# Fitting a Nanobody to a PaaX-Family Regulator

A surface that mixes hydrocarbon with charge poses a difficult chemical problem: a binder must cover the oily groups without stripping water from charged ones that it cannot pair. The target here, a PaaX-family transcriptional regulator from Alicyclobacillus, offered such a surface, with leucine, proline and tyrosine set among arginines and acids on helices and loops.

Target sequence: MRPASLCFTIFGDNFRDLNVKVWVGSLIRYLGALGVTENAARVTFSRMVQQGLLEVFRNGQKSYYALSEQGKRRILDGVRRVYNWEEPRWDREWQVVVCNVSQLERETRERLRHELEWMGFGSLGRDLWVSPHKRYNALRQMLEEYGLTNRVHVFTALYEGPQFMQDVVHQAWDMEDVARRYDAFVVEFSSRHQMFHQKMVMGELTAEEAFVERTQLVHEFRKFLFIDPRLPTELLPPDWIGNEARQLFRRHHEFLSPLAERYFYEHLELLD

Starting nanobody: EVQLVESGGGLVQAGGSLRLSCVASGITIKKNAMAWYRQPPGNERDWVATIYKSHIFYADSVKGRFTVSRDNAKNTLYLQMNSLEPEDTATYYCWDVPRAIWGQGTLVTVSS

All structures and outcomes came from computation, so every judgment of binding is a prediction, not a measurement. Residues are numbered sequentially along each chain, without an antibody numbering scheme.

In the starting model, the binder's CDR2 loop met the target's C-terminal tail and its Arg16 and Asp17, while CDR3 lay against the helical residues Pro258 and Arg262. Each mutant was compared with the reference, the best design up to that point.

## 1. Y52N

The Y52N mutant was inferior to the starting design by the score. The binder's Tyr52, in CDR2, had rested against the target's Tyr265, Leu268 and Leu270 and hydrogen-bonded to the Leu268 backbone. With asparagine, no reliable binding arrangement emerged. The short amide probably could neither cover these side chains nor reach the same backbone partner.

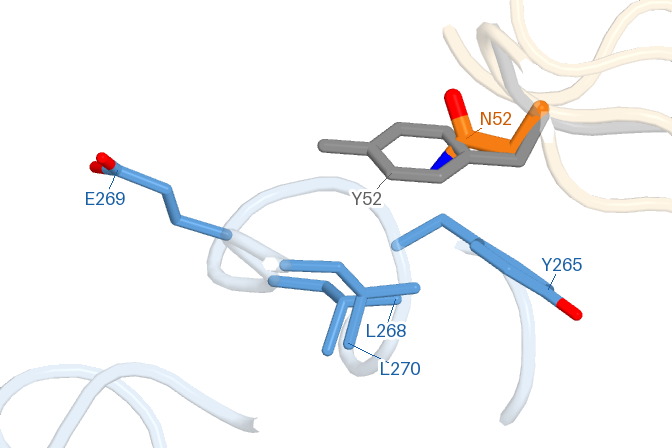
Y52N is laid onto the reference pose near target Tyr265, Leu268, Glu269 and Leu270, with the old side chain gray, the new one orange and the target's residues blue. Only one of the repeated predictions is pictured each time, with dashes for its possible hydrogen bonds; the text follows the consensus of the predictions, so the two can differ.

## 2. Y52M and V97D

Combining Y52M with V97D also gave an inferior score, and the model could not place the mutant with confidence. Methionine kept hydrophobic character at position 52 but lacked the ring and hydroxyl. In CDR3, Val97 had touched the target's Arg262; aspartate might have paired with that charge, but there was no evidence that it did. Either change could have been responsible.

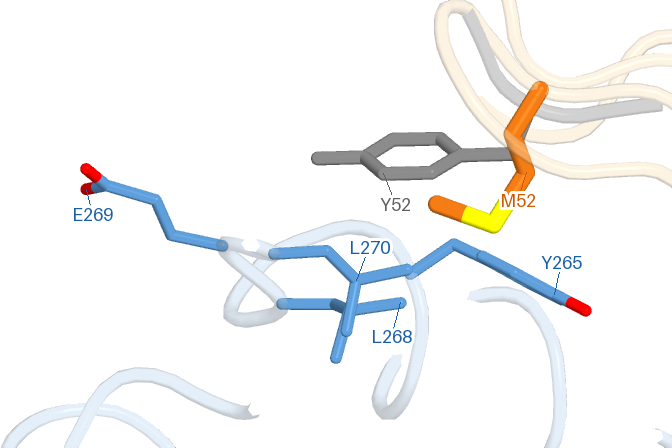
Y52M is overlaid on the reference pose beside target Tyr265, Leu268, Glu269 and Leu270.

## 3. Y52N and Y58D

By the score, Y52N together with Y58D was inferior. The binder's Tyr58, in CDR2, had only grazed the target's Arg16, and putting an acid there did not restore a dependable pose. Since Y52N had been harmful alone, the effect of Y58D remained unknown.

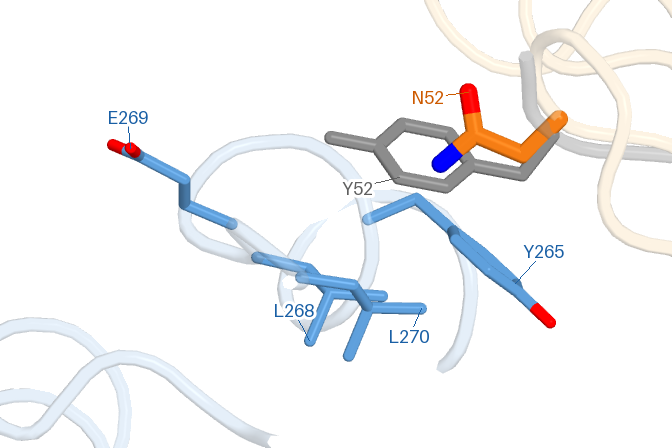
Y52N is superimposed on the reference pose, with target Tyr265, Leu268, Glu269 and Leu270 drawn.

## 4. A33P and H55F

The mutant carrying A33P and H55F was superior by the score and became the reference. In CDR1, Pro33 contacted the target's Tyr265 as alanine had. In CDR2, His55 had touched the target's Leu270 and hydrogen-bonded to Asp272; phenylalanine gave up that bond and lay against both residues. A less polar ring may have suited the leucine, and proline may have stiffened its loop, but the credit could not be divided.

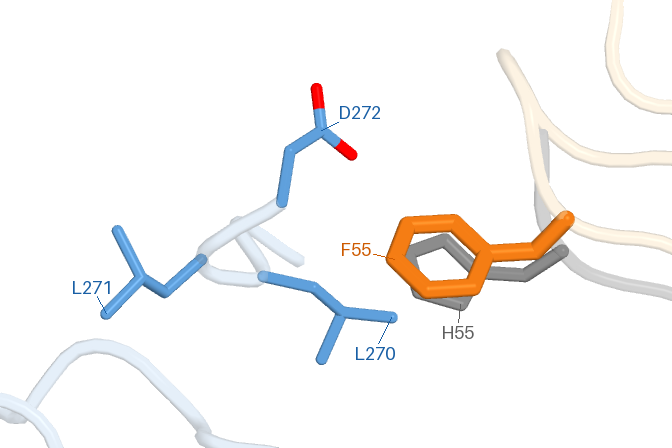
H55F is shown beside target Leu270, Leu271 and Asp272.

## 5. F55W and P98W

Introducing F55W and P98W produced a far inferior score. Phe55 had covered the target's Leu270 and Asp272, whereas Pro98, in CDR3, had merely brushed Arg262. With two tryptophans, the pose became uncertain. Excess bulk at either position was a plausible cause.

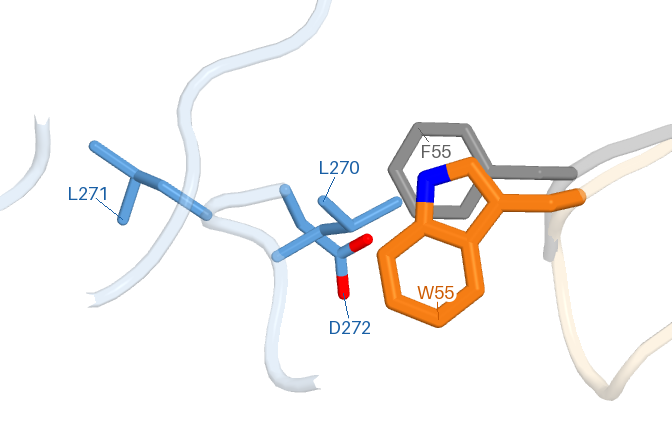
F55W is laid onto the reference pose near target Leu270, Leu271 and Asp272.

## 6. S54Y

The single change S54Y was far inferior by the score. In the reference, the binder's Ser54, in CDR2, had hydrogen-bonded to the target's Asp272, but the mutant had no convincing pose. Tyrosine carries its hydroxyl much farther from the backbone, and its ring probably did not fit where serine had.

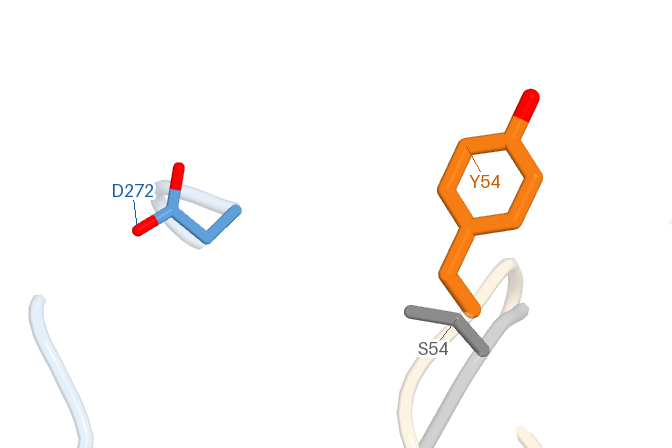
S54Y is shown with target Asp272.

## 7. P33A and Y52N

Reverting one position with P33A while adding Y52N gave a far inferior mutant by the score. Both original side chains had contacted the target's Tyr265, and without them no trustworthy complex was found. Alanine had supported a pose in the starting design, so the loss of Tyr52 was the likelier cause. Phe55 did not compensate.

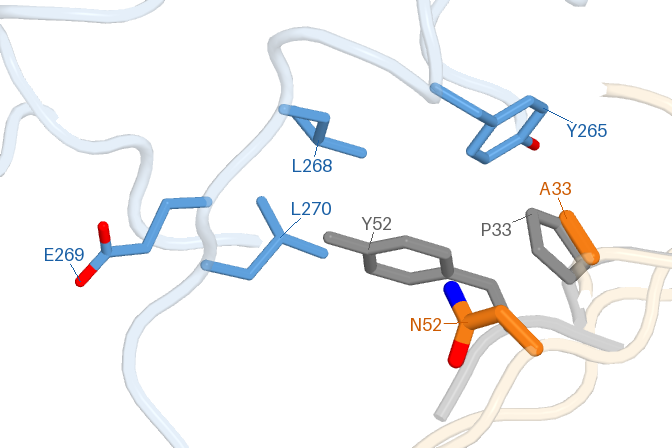
Y52N and P33A are overlaid on the reference pose near target Tyr265, Leu268, Glu269 and Leu270.

## 8. F55G

With F55G, the score was again far inferior. Glycine removed the ring that had met the target's Leu270 and Asp272, and the model no longer settled on a pose. Lost hydrophobic surface and a looser CDR2 backbone could both have contributed.

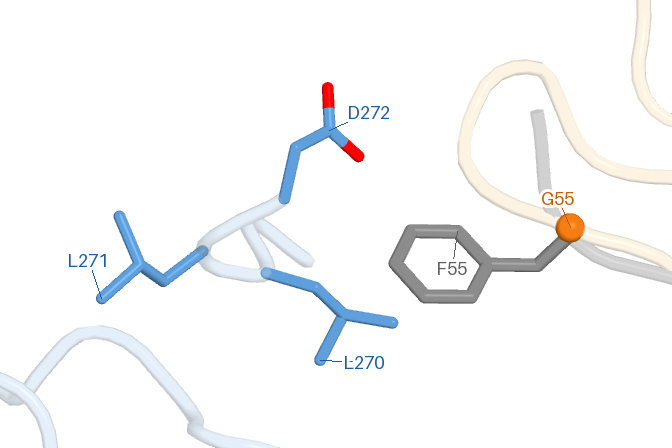
F55G is superimposed on the reference pose beside target Leu270, Leu271 and Asp272.

## 9. I56P and A100I

The pair I56P and A100I proved superior by the score and was carried forward. In CDR3, Ala100 had only skimmed the target's Leu259 and Arg262; isoleucine settled against both and against Pro258, plausibly filling a hydrophobic patch on the helix. Position 56, in CDR2, made no persistent target contact before or after, although proline could have shaped the loop. Neither change was tested alone. The gain came despite the loss of two binder contacts, the Ser54 hydrogen bond to Asp272 and the touch of Val97 on Tyr265.

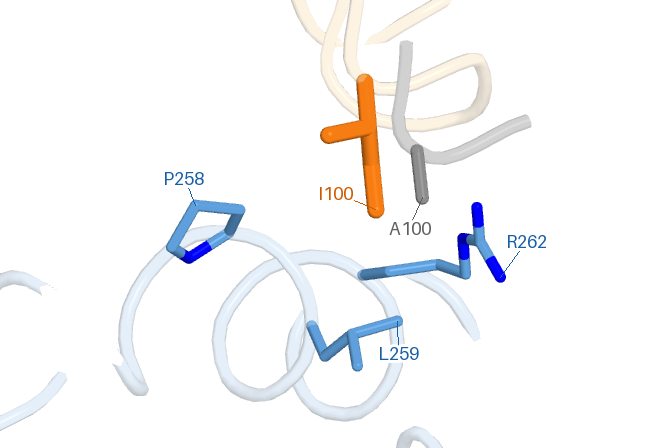
A100I is shown against target Pro258, Leu259 and Arg262.

## 10. T50I and I100M

The score rated the mutant with T50I and I100M far inferior. In CDR2, Ile50 pressed against the target's Tyr265, which threonine had scarcely reached, and Met100 kept the same partners as isoleucine: Pro258, Leu259 and Arg262. These contacts did not explain the decline or show which change caused it.

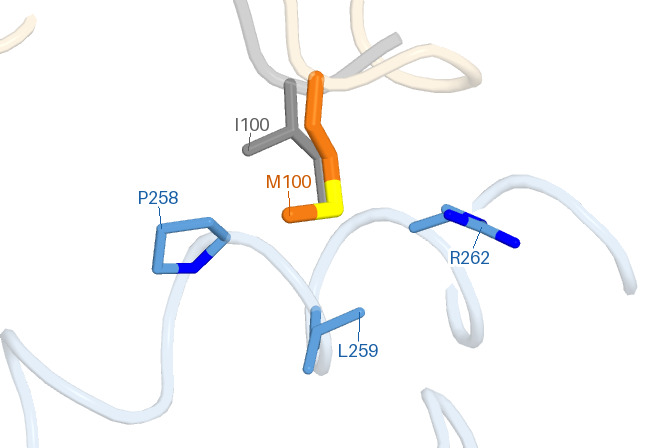
I100M is shown against target Pro258, Leu259 and Arg262.

## 11. F57W

F57W alone was superior by the score, and this mutant became the reference. In CDR2, Phe57 had lain against the target's Arg16 and Asp17. Tryptophan kept both and extended to Tyr265 and Leu270, while the binder's Ser54 regained its hydrogen bond to Asp272. The larger ring probably helped by bridging the target's N-terminal loop and C-terminal region, with an aromatic face suited to arginine and hydrophobic neighbors alike.

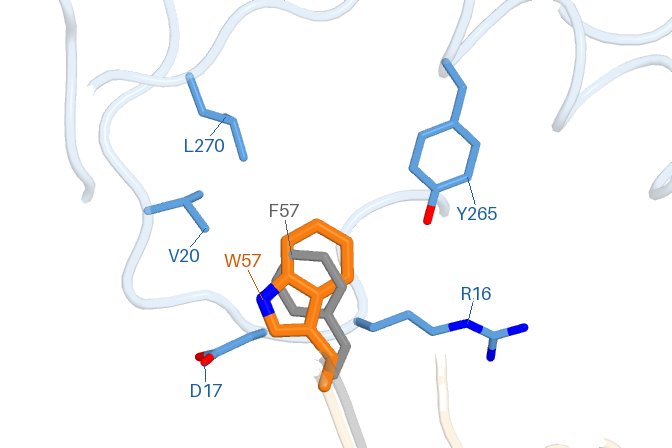
F57W is shown among target Arg16, Asp17, Val20, Tyr265 and Leu270.

## 12. F55Y

Adding a hydroxyl through F55Y made the design far inferior by the score. Tyrosine still contacted the target's Leu270 and Asp272 and added hydrogen bonding to the backbone there, but the binder's Ser54 lost its bond to Asp272. That loss had been tolerated in mutant 9, so it was an incomplete explanation. The hydroxyl may have forced a less favorable fit against the tail.

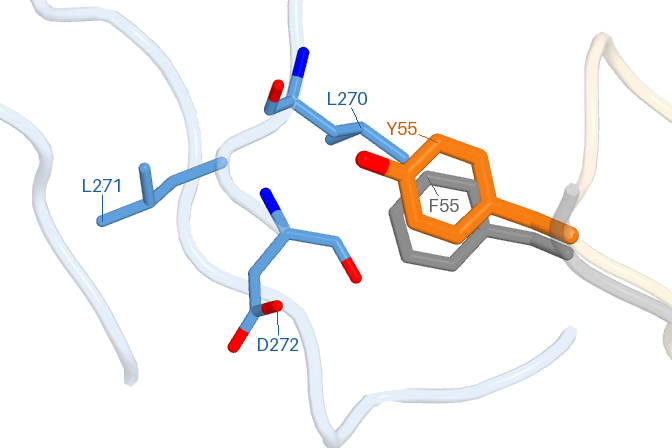
F55Y is shown beside target Leu270, Leu271 and Asp272.

## 13. P98M

The P98M mutant was about equal by the score, and the reference was retained. The backbone of Pro98 had hydrogen-bonded to the target's Arg262. Methionine instead lay along Arg262, Tyr265 and Glu266, and the binder's Val97 regained contact with Tyr265. The added packing may simply have offset the lost bond and rigidity.

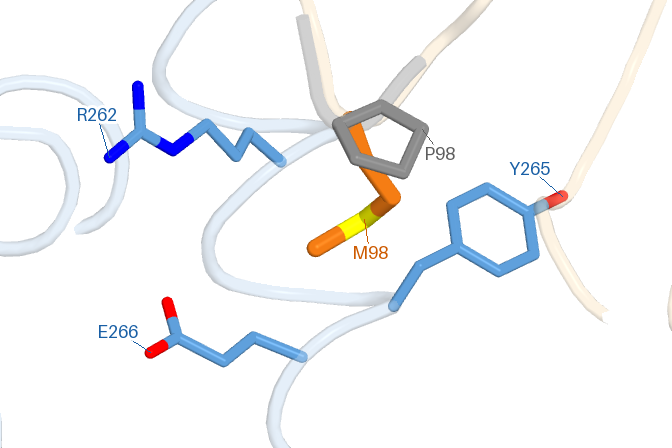
P98M is shown near target Arg262, Tyr265 and Glu266.

## 14. F55M and R99Q

Together, F55M and R99Q left the score essentially unchanged and were not kept. Met55 held contact with the target's Leu270 but not Asp272. In CDR3, Gln99 approached the target's Arg262 as lightly as arginine had. Elsewhere in the binder, Ser54 lost its hydrogen bond and Val97 gained contact with Tyr265. Covering Leu270 therefore seemed possible without a ring, unless R99Q masked a cost.

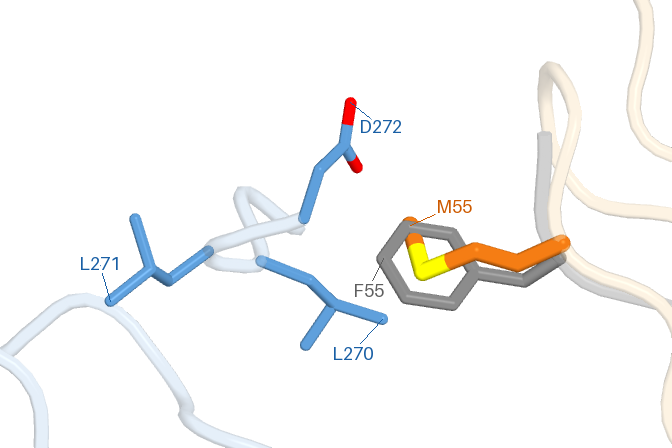
F55M is shown beside target Leu270, Leu271 and Asp272.

## 15. P33E and R99L

The combination of P33E and R99L was far inferior by the score and yielded no credible pose. Pro33 had rested on the target's Tyr265, while Arg99 had been at the fringe of Arg262. Burying a carboxylate against the tyrosine was the more likely problem, although an effect of the leucine could not be excluded.

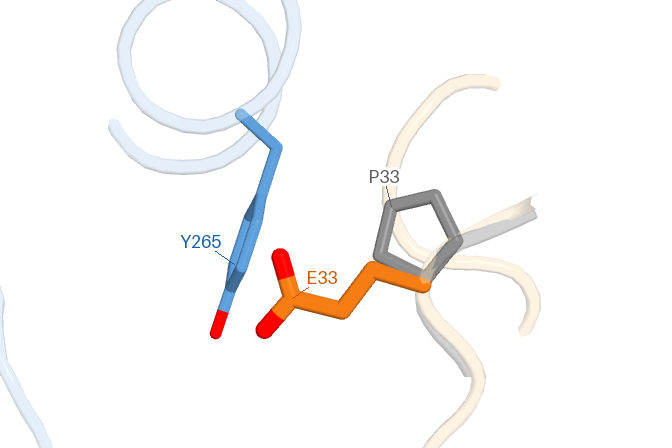
P33E is laid onto the reference pose next to target Tyr265.

## What the target favored

Mutant 11 was the best design overall. It carried A33P, H55F, I56P, F57W and A100I, was far superior to the start by the score, and had a confidently predicted interface.

Final nanobody: EVQLVESGGGLVQAGGSLRLSCVASGITIKKNPMAWYRQPPGNERDWVATIYKSFPWYADSVKGRFTVSRDNAKNTLYLQMNSLEPEDTATYYCWDVPRIIWGQGTLVTVSS

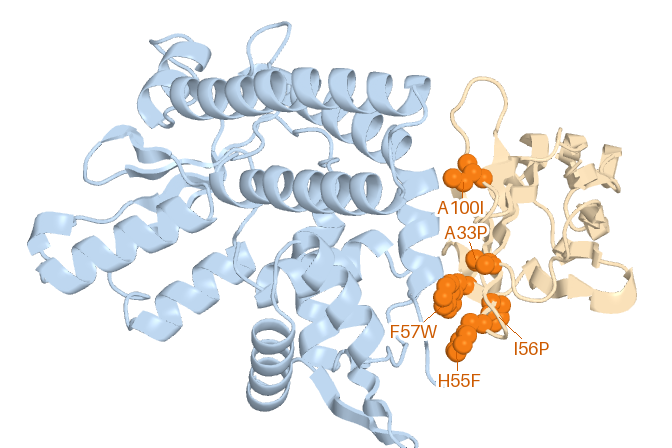
The final complex is shown with the target pale blue, the binder pale orange and the side chains that differ from the start as orange spheres.

The predictions favored an aromatic CDR2 gathered around the target's Tyr265 and Leu270. At binder position 52, tyrosine supplied both hydrophobic cover and a hydrogen bond to the Leu268 backbone. Position 57 preferred tryptophan, which also reached Arg16 and Asp17. Position 55 suited a medium-sized nonpolar side chain, phenylalanine or possibly methionine, and position 54 suited a small serine beside Asp272.

Along the helix, the favored design placed compact Pro33 against the target's Tyr265 and branched Ile100 against Pro258, Leu259 and Arg262, though both had arrived with a second change. The binder's Trp95 also covered Pro258, and position 98 accepted proline or methionine. In the framework, Tyr37 and Trp47 met the target's Arg16, and Glu44 formed a salt bridge with Arg250 while lying near the like-charged Glu254; none of these three binder positions was varied.

The predictions argued against asparagine at position 52, tyrosine at 54, and glycine or tyrosine at 55. Paired changes cast less certain doubt on an acid at 33, tryptophans at 55 and 98, and isoleucine at 50 with methionine at 100. Overall, they favored closely fitted nonpolar and aromatic side chains, and an extra contact or hydrogen bond did not guarantee stronger predicted binding.